Student: The target is a nuclear pore complex subunit from Flavobacteriales.

Target sequence: MQKLFIQGSKITPEISGDPESGQIQIIGRSIPENATGFYKPLLDWINSYKKEPNSKTQLSFHLDYLNSISQKIIYDILEQMVEVNSKSELIVLWKYDEDDEEILDEGKVFKSRFDLDFQLVEVPDN

Starting antibody Fv: VH: EVQLVQSGAEVKKPGDSLKISCKGSGYTFTSYDMGWVRQKPGKGLEWMGIIFVRQNVIRYSPSSLGQVSISVDKSISTAYLQWSSLKASDTAMYYCAREITGDPNARVAGVYLYWGQGTLVTVSS VL: QSVLTQPPSVSAAPGQKVTISCSGSNSNPDRVVFSWYQQLPETAPKLLIYENNKRPSGIPDRFSGSKSGTSATLGITGLQTGDEADYYCGTVLLYRTRLVFGTGTKVTVL

Co-folded model of the target and the binder:
Amino acid sequence: MQKLFIQGSKITPEISGDPESGQIQIIGRSIPENATGFYKPLLDWINSYKKEPNSKTQLSFHLDYLNSISQKIIYDILEQMVEVNSKSELIVLWKYDEDDEEILDEGKVFKSRFDLDFQLVEVPDN
Amino acid sequence: EVQLVQSGAEVKKPGDSLKISCKGSGYTFTSYDMGWVRQKPGKGLEWMGIIFVRQNVIRYSPSSLGQVSISVDKSISTAYLQWSSLKASDTAMYYCAREITGDPNARVAGVYLYWGQGTLVTVSS
Amino acid sequence: QSVLTQPPSVSAAPGQKVTISCSGSNSNPDRVVFSWYQQLPETAPKLLIYENNKRPSGIPDRFSGSKSGTSATLGITGLQTGDEADYYCGTVLLYRTRLVFGTGTKVTVL
């Protein structure tokens, strides 16, 4: 299974996935004009990964903004990751910048919706 | 030719409301994002925030969040900066600035090529 | 909040070279992107350098930018009396919207 890399932009996050390390990262901001098209490669990759996941998987988000369609897609990502959690260890990191109450609150909503090891992680603003 | 033309200087008292404008021309207004930058008397530049014009998404600096409102009226190609209650510390020159590229796939945001002439806001008792 | 430190002032005779440093970002060096702005007296800022070392159209090549880790340098060669201005670096992180300006440097032409 190959590594995933999607270069970020002004309106779409950088996405990486490494099946050998079990590291999946989504970094930037998510206000895509075509959210389904942008996220399809990630969702397809996760669909393949979840069949034989690494013994330990870390899914991390570090977003400074996400629109309502992106919230729905993150929900779908987390639903697929429940299958990973049933097969091996999964940790979800929801990173937020210091004083970013909006992103923190979004993380709390996702944390409350899923029975996962979902950690809210403050990142210092350097 | 790209131009950003700002509203005229304002002299206000603490507690006054104010809305200043920045009209863009010579380009497709909704294709480019707009930032606001302030400069207090004798001080340096301070970024206040940006509006992603097409998406109508606003991001503020920590010092501007909850203190000022950024908005646009797409029908007249105009961006706004608005206070509900001015303070003496709001005395500054305010610039609007357009990002260098309208490419939504660009990797970098926060590079400002075109600038308005500035709006001086003076808030004193 | 990060502070980008610049020297308060630099000076040189016409025709000489000056350099202006910009430092103090604690961000990931692979994700830090620099820009430089010139502010002539009583005018709006003007973009000189973006994406560390690129010049927009109309900026002469005697203005140059470079990046080393989380620090940047603006170079001005062939100094002219019209270059007497304040100069600001600016940083963004890739995929983030926040711009942080440096403390500013006054260039004086002797």

Tutor: All structures and binding effects here are computational predictions, with no experimental measurements behind them.

Student: Numbering sequentially along each chain, the first step is heavy-chain F52Y. What happens?

Tutor: Predicted affinity falls. In CDR-H2, Phe52 lies against target Arg29 and Ile31. Tyrosine keeps both contacts and adds a hydrogen bond to Arg29, while light-chain Arg31 gains a salt bridge to target Glu14. These gains don't explain the loss, though a hydroxyl may be costly to bury here.

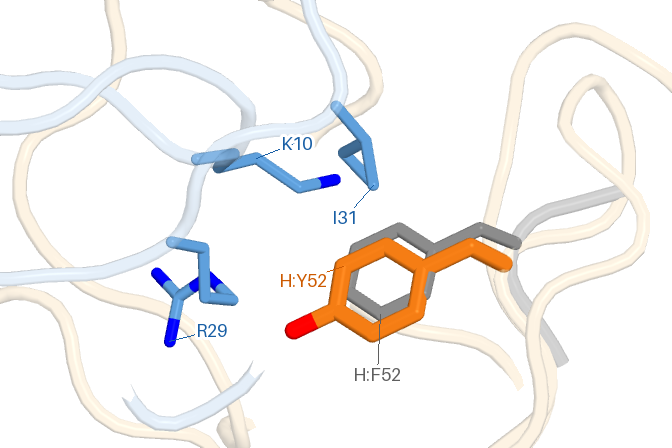
Heavy-chain F52Y beside Lys10, Arg29 and Ile31, with the old side chain gray, the new one orange and target residues blue. Here and below, any dashes link polar atoms that lie close in one sampled model; some don't hold up in repeat predictions, and the text doesn't count them.

Student: What about heavy-chain Q55W with R59E?

Tutor: The pair is far inferior by the score, so the starting design remains the baseline. In CDR-H2, Gln55 rests on target Ile31, while Arg59 hydrogen-bonds to the target's Asp64 backbone, leans on Tyr65 and forms salt bridges with Asp100 and Glu102. The mutant has no reliable modelled placement. Glutamate facing that acidic patch plausibly causes repulsion, but the bulky tryptophan could also contribute.

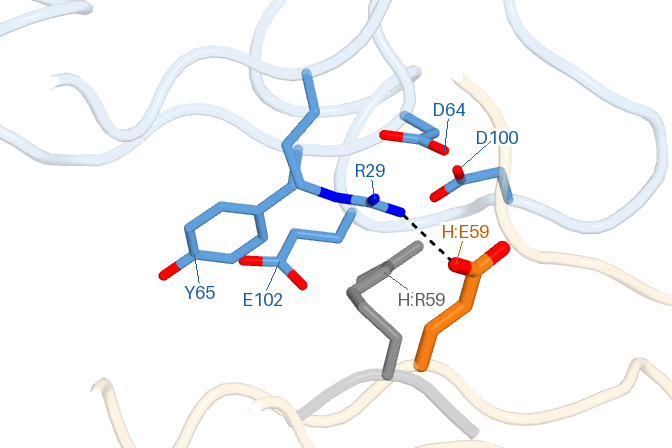
Heavy-chain R59E with target Arg29, Asp64, Tyr65, Asp100 and Glu102.

Student: And heavy-chain Q55R alone?

Tutor: It is expected to hurt. Arginine keeps glutamine's contact with target Ile31, adds a hydrogen bond to its backbone and forms a salt bridge with target Glu33. The contacts don't account for the result. Heavy-chain Arg54 already pairs with Glu33, so another positive charge may add little.

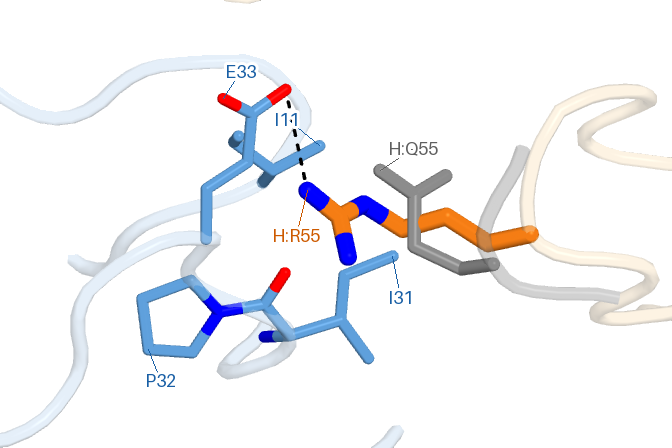
Heavy-chain Q55R near target Ile11, Ile31, Pro32 and Glu33.

Student: How does light-chain R96Y with R98Y fare?

Tutor: Predicted affinity is much lower. In CDR-L3, Arg96 forms a salt bridge with target Asp97 and a backbone hydrogen bond to target Arg29, and Arg98 pairs with target Asp125. With the tyrosines, the complex cannot be modelled with confidence. I infer that this acidic region needs positive partners, though the two mutations can't be separated.

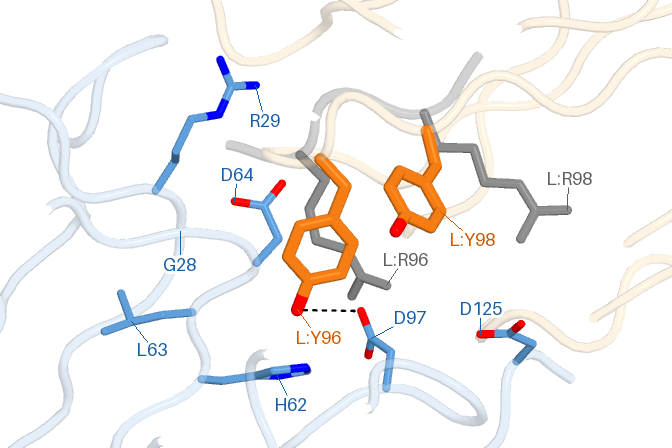
Light-chain R96Y and R98Y with target Arg29, Asp64, Asp97 and Asp125.

Student: What does heavy-chain A109Q do?

Tutor: Predicted affinity drops sharply. Ala109 in CDR-H3 sits against target Lys10, which also forms salt bridges with heavy-chain Asp33 and Glu99. Glutamine leaves no dependable binding arrangement to inspect, but its long side chain may crowd that closely surrounded lysine.

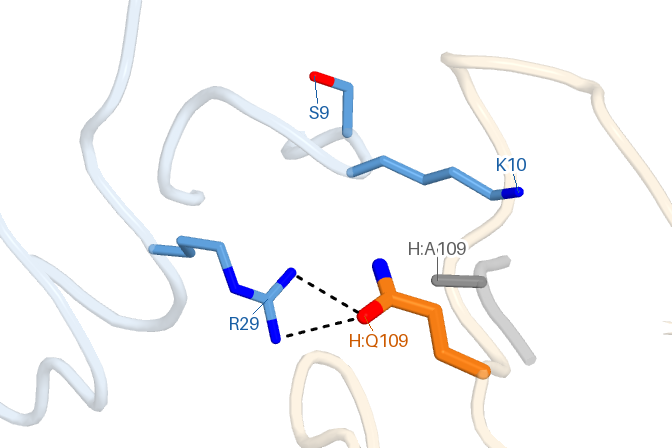
Heavy-chain A109Q near target Ser9, Lys10 and Arg29.

Student: What is the outcome for light-chain Y95N?

Tutor: It is inferior by the score. The Tyr95 ring in CDR-L3 covers target Gly8, Ser9 and Glu14. Asparagine preserves the backbone hydrogen bond to target Arg29 but gives up that packing, which probably explains the decline. Light-chain Arg31 again pairs with Glu14, without rescuing the design.

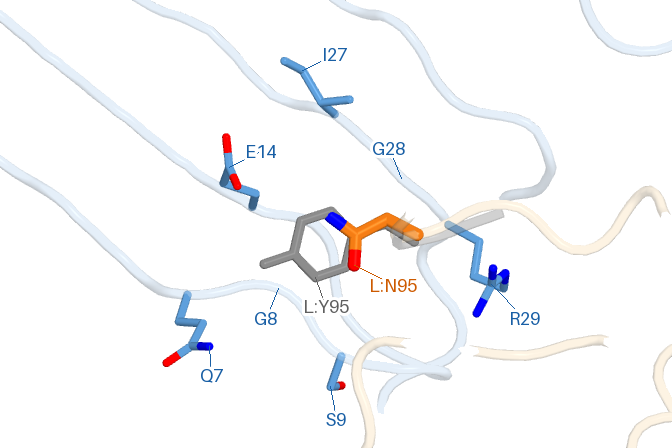
Light-chain Y95N with target Gly8, Ser9, Glu14 and Arg29.

Student: Next comes heavy-chain N105Y with light-chain R96K.

Tutor: Predicted affinity rises, and this becomes the baseline. Asn105 in CDR-H3 only grazes target Gly8 and Ser9, whereas tyrosine's broad ring lies across Ser9, Ile11 and Thr12. Lys96 retains arginine's links to target Arg29 and Asp97 and also reaches Asp125. Salt bridges also appear from heavy-chain Arg59 to target Asp64 and from light-chain Arg31 to target Glu14. Better packing and charge pairing are both plausible reasons, and neither mutation can take the credit alone.

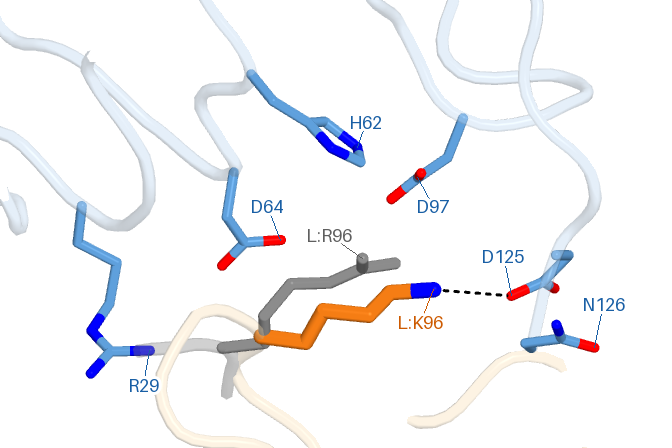
Light-chain R96K with target Arg29, Asp97 and Asp125.

Student: On that baseline, what about heavy-chain F52I with R54M?

Tutor: Together they are expected to hurt. Phe52 rests on target Arg29 in this baseline, and isoleucine touches Ile31 instead. Uncharged methionine loses Arg54's salt bridge to target Glu33 and finds no lasting contact. Light-chain Lys96 also loses target Asp125, and light-chain Thr97 trades its hydrogen bond to Arg29 for packing. Losing the ring, the charge or both could be responsible.

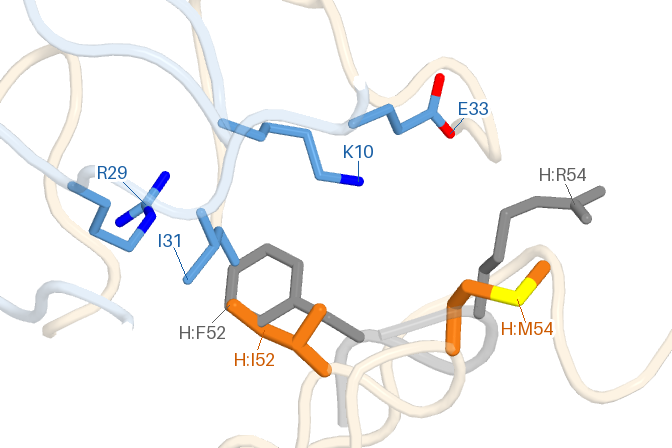
Heavy-chain F52I and R54M with target Lys10, Arg29, Ile31 and Glu33.

Student: Does heavy-chain G110A change anything?

Tutor: Predicted affinity is about the same, so the baseline stays. Neither residue at this CDR-H3 position holds a contact with the target. Elsewhere, some packing is gained while a salt bridge and a backbone hydrogen bond are lost. The extra methyl seems tolerated without being useful.

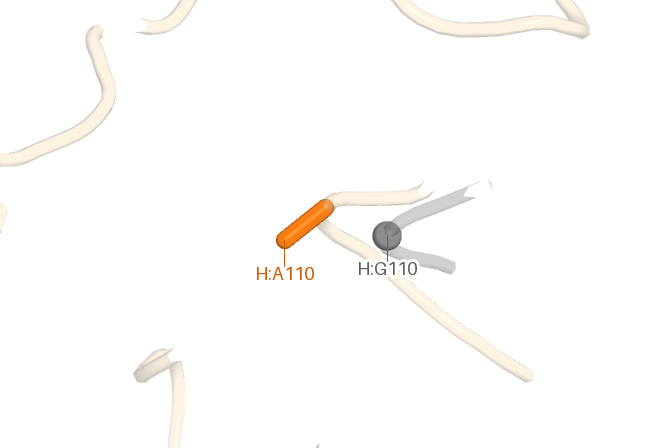
Heavy-chain G110A, with no target residue close enough to be drawn.

Student: And heavy-chain F52Y together with V57I?

Tutor: That is far inferior by the score. Tyr52 again adds a hydrogen bond while packing against target Arg29. Ile57, also in CDR-H2, keeps valine's contact with target Tyr65 and extends to Ile31, while light-chain Lys96 loses target Asp125. These shifts hardly explain so large a decline. Enlarging two nearby residues may crowd the loop, and F52Y was already unfavorable alone.

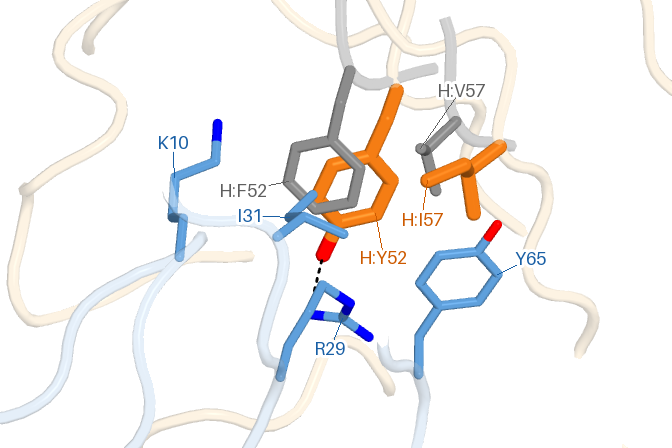
Heavy-chain F52Y and V57I with target Lys10, Arg29, Ile31 and Tyr65.

Student: How about heavy-chain R59N with light-chain Y95W?

Tutor: Predicted affinity is lower. Arg59 holds target Asp64 by a salt bridge and a hydrogen bond and leans on Tyr65, while the shorter, neutral asparagine merely brushes Arg29 and Asp64. Light-chain Tyr95 here contacts target Ile27 and His62, and tryptophan keeps only Ile27. Both positions lose contacts, so either could contribute.

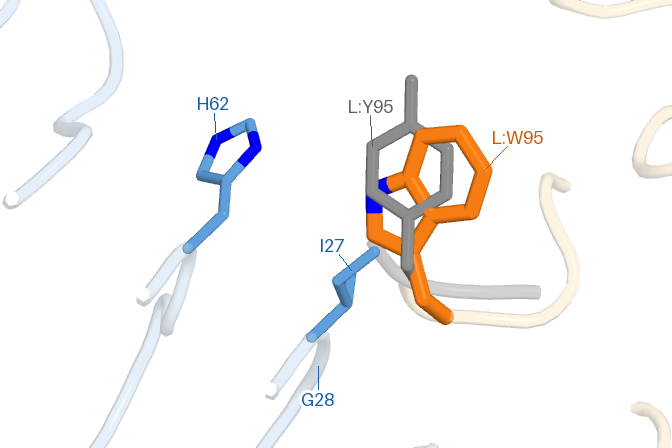
Light-chain Y95W with target Ile27, Gly28 and His62.

Student: What happens with heavy-chain A109T?

Tutor: It is expected to help, and it joins the baseline. Threonine sits against target Lys10 just as alanine does, and heavy-chain Arg59 gains packing on target Asp64. Given the glutamine result, I infer that the space beside Lys10 suits a short branched side chain but cannot take a long one.

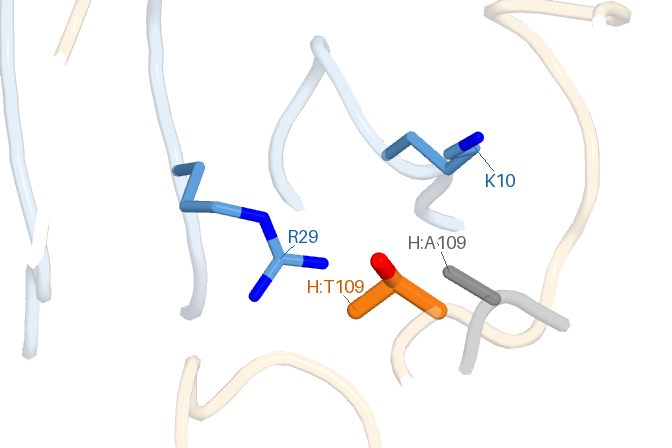
Heavy-chain A109T beside target Lys10 and Arg29.

Student: What follows from light-chain P29S with L93D?

Tutor: This is superior by the score, and both mutations are carried forward. Neither position 29 in CDR-L1 nor 93 in CDR-L3 makes a persistent target contact, before or after. Yet light-chain Leu94 gains a backbone hydrogen bond to target Arg29, and light-chain Tyr95 hydrogen-bonds to target Glu14. The salt bridges from light-chain Arg31 to Glu14 and from heavy-chain Arg59 to target Asp100 disappear. The effect is probably indirect, perhaps through loop shape, and can't be assigned to either mutation.

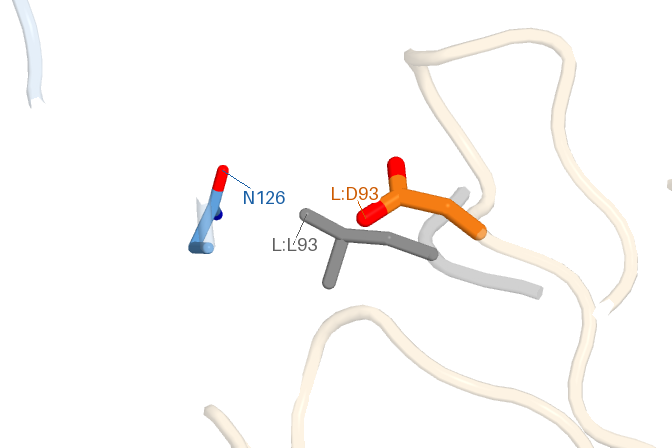
Light-chain L93D near target Asn126.

Student: And heavy-chain Y105K with light-chain Y95D?

Tutor: Predicted affinity falls. Lys105 gives up tyrosine's packing on target Ser9, Ile11 and Thr12, and only skims Gly8 and Ser9. Tyr95 hydrogen-bonds to target Glu14 and Arg29 and lies along Glu14, Ile27 and Gly28, but aspartate keeps just Ile27 and brings a negative charge near Glu14. Heavy-chain Arg107 gains a salt bridge to Glu14, apparently too little to offset losing both rings.

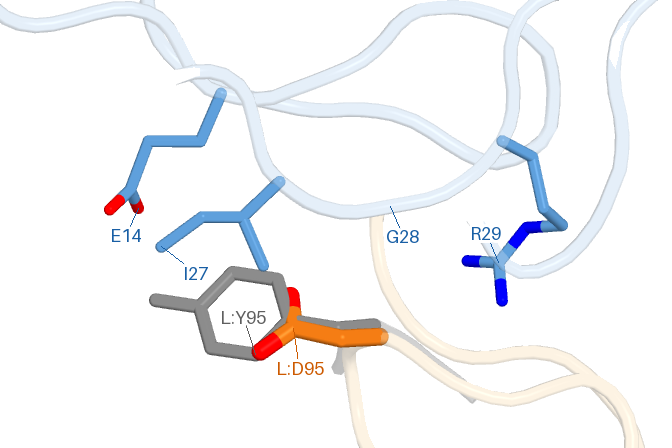
Light-chain Y95D with target Glu14, Ile27, Gly28 and Arg29.

Student: What about heavy-chain R107K?

Tutor: It is inferior by the score. Both side chains at this CDR-H3 position are positive and both rest on target Gln7, so the contacts leave the difference unexplained. Arginine's flat guanidinium group may simply fit that surface better.

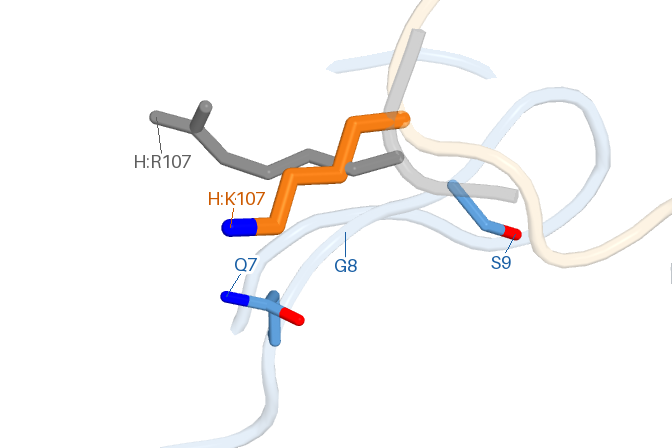
Heavy-chain R107K with target Gln7, Gly8 and Ser9.

Student: How does heavy-chain Q55I with E99D turn out?

Tutor: Predicted affinity is far lower, and the baseline stands. Ile55 still touches target Ile31, and Asp99 in CDR-H3 keeps the salt bridge to target Lys10. However, heavy-chain Phe52 loses its packing on target Arg29 and Ile31, and heavy-chain Val57 loses Ile31. Branching at 55 or a shorter reach at 99 may shift the loops enough to loosen that patch.

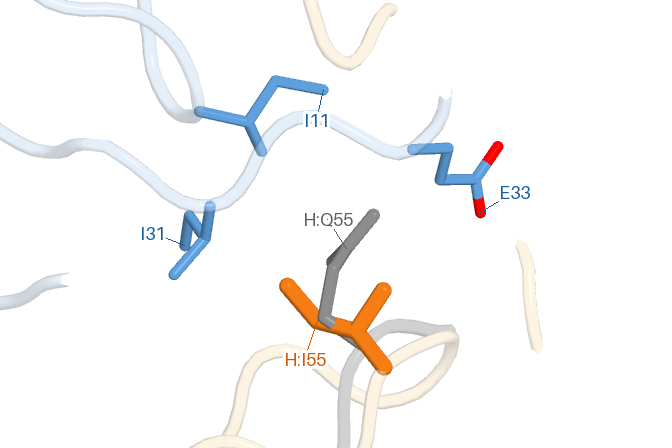
Heavy-chain Q55I with target Ile11, Ile31 and Glu33.

Student: Which design is best overall?

Tutor: The one with heavy-chain N105Y and A109T and light-chain P29S, L93D and R96K. Its predicted affinity is far higher than the starting design's, and its interface is modelled with confidence.

Final sequence: VH: EVQLVQSGAEVKKPGDSLKISCKGSGYTFTSYDMGWVRQKPGKGLEWMGIIFVRQNVIRYSPSSLGQVSISVDKSISTAYLQWSSLKASDTAMYYCAREITGDPYARVTGVYLYWGQGTLVTVSS VL: QSVLTQPPSVSAAPGQKVTISCSGSNSNSDRVVFSWYQQLPETAPKLLIYENNKRPSGIPDRFSGSKSGTSATLGITGLQTGDEADYYCGTVDLYKTRLVFGTGTKVTVL

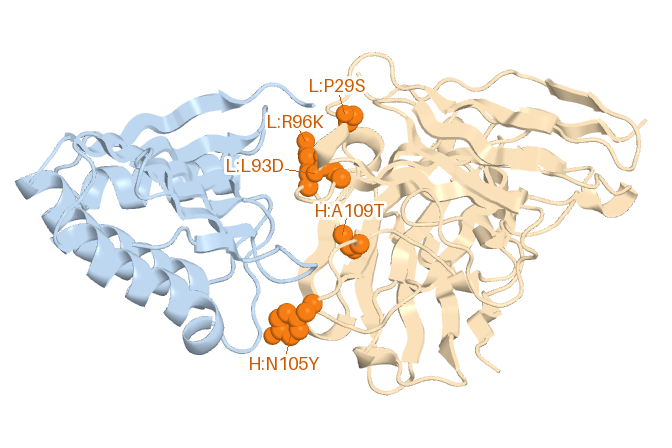
The whole final complex, with the target pale blue, the binder pale orange and the side chains that differ from the start as orange spheres.

Student: So what does this target want from a binder?

Tutor: The predictions favor surrounding target Lys10 with the acids of heavy-chain Asp33 and Glu99 and the compact side chains of heavy-chain Ala106 and Thr109. They favor heavy-chain Phe52, Gln55 and Val57 around target Ile31, and heavy-chain Arg107 against Gln7. Tyrosines suit heavy-chain 105, over target Ser9, Ile11 and Thr12, and light-chain 95, along Glu14, Ile27 and Gly28, with the CDR-L3 backbone hydrogen-bonding to target Arg29.

The target's acids appear to want positive partners: heavy-chain Arg54 for Glu33, heavy-chain Arg59 for Asp64, and light-chain Lys96 and Arg98 for Asp97 and Asp125. Much of this rests on paired mutations, so individual contributions are uncertain.

The predictions argue against removing those charges or rings, placing a long side chain at heavy-chain 109, or enlarging heavy-chain 52 and 55. Even conservative swaps can lower predicted affinity, and an extra hydrogen bond or salt bridge is no guarantee of raising it.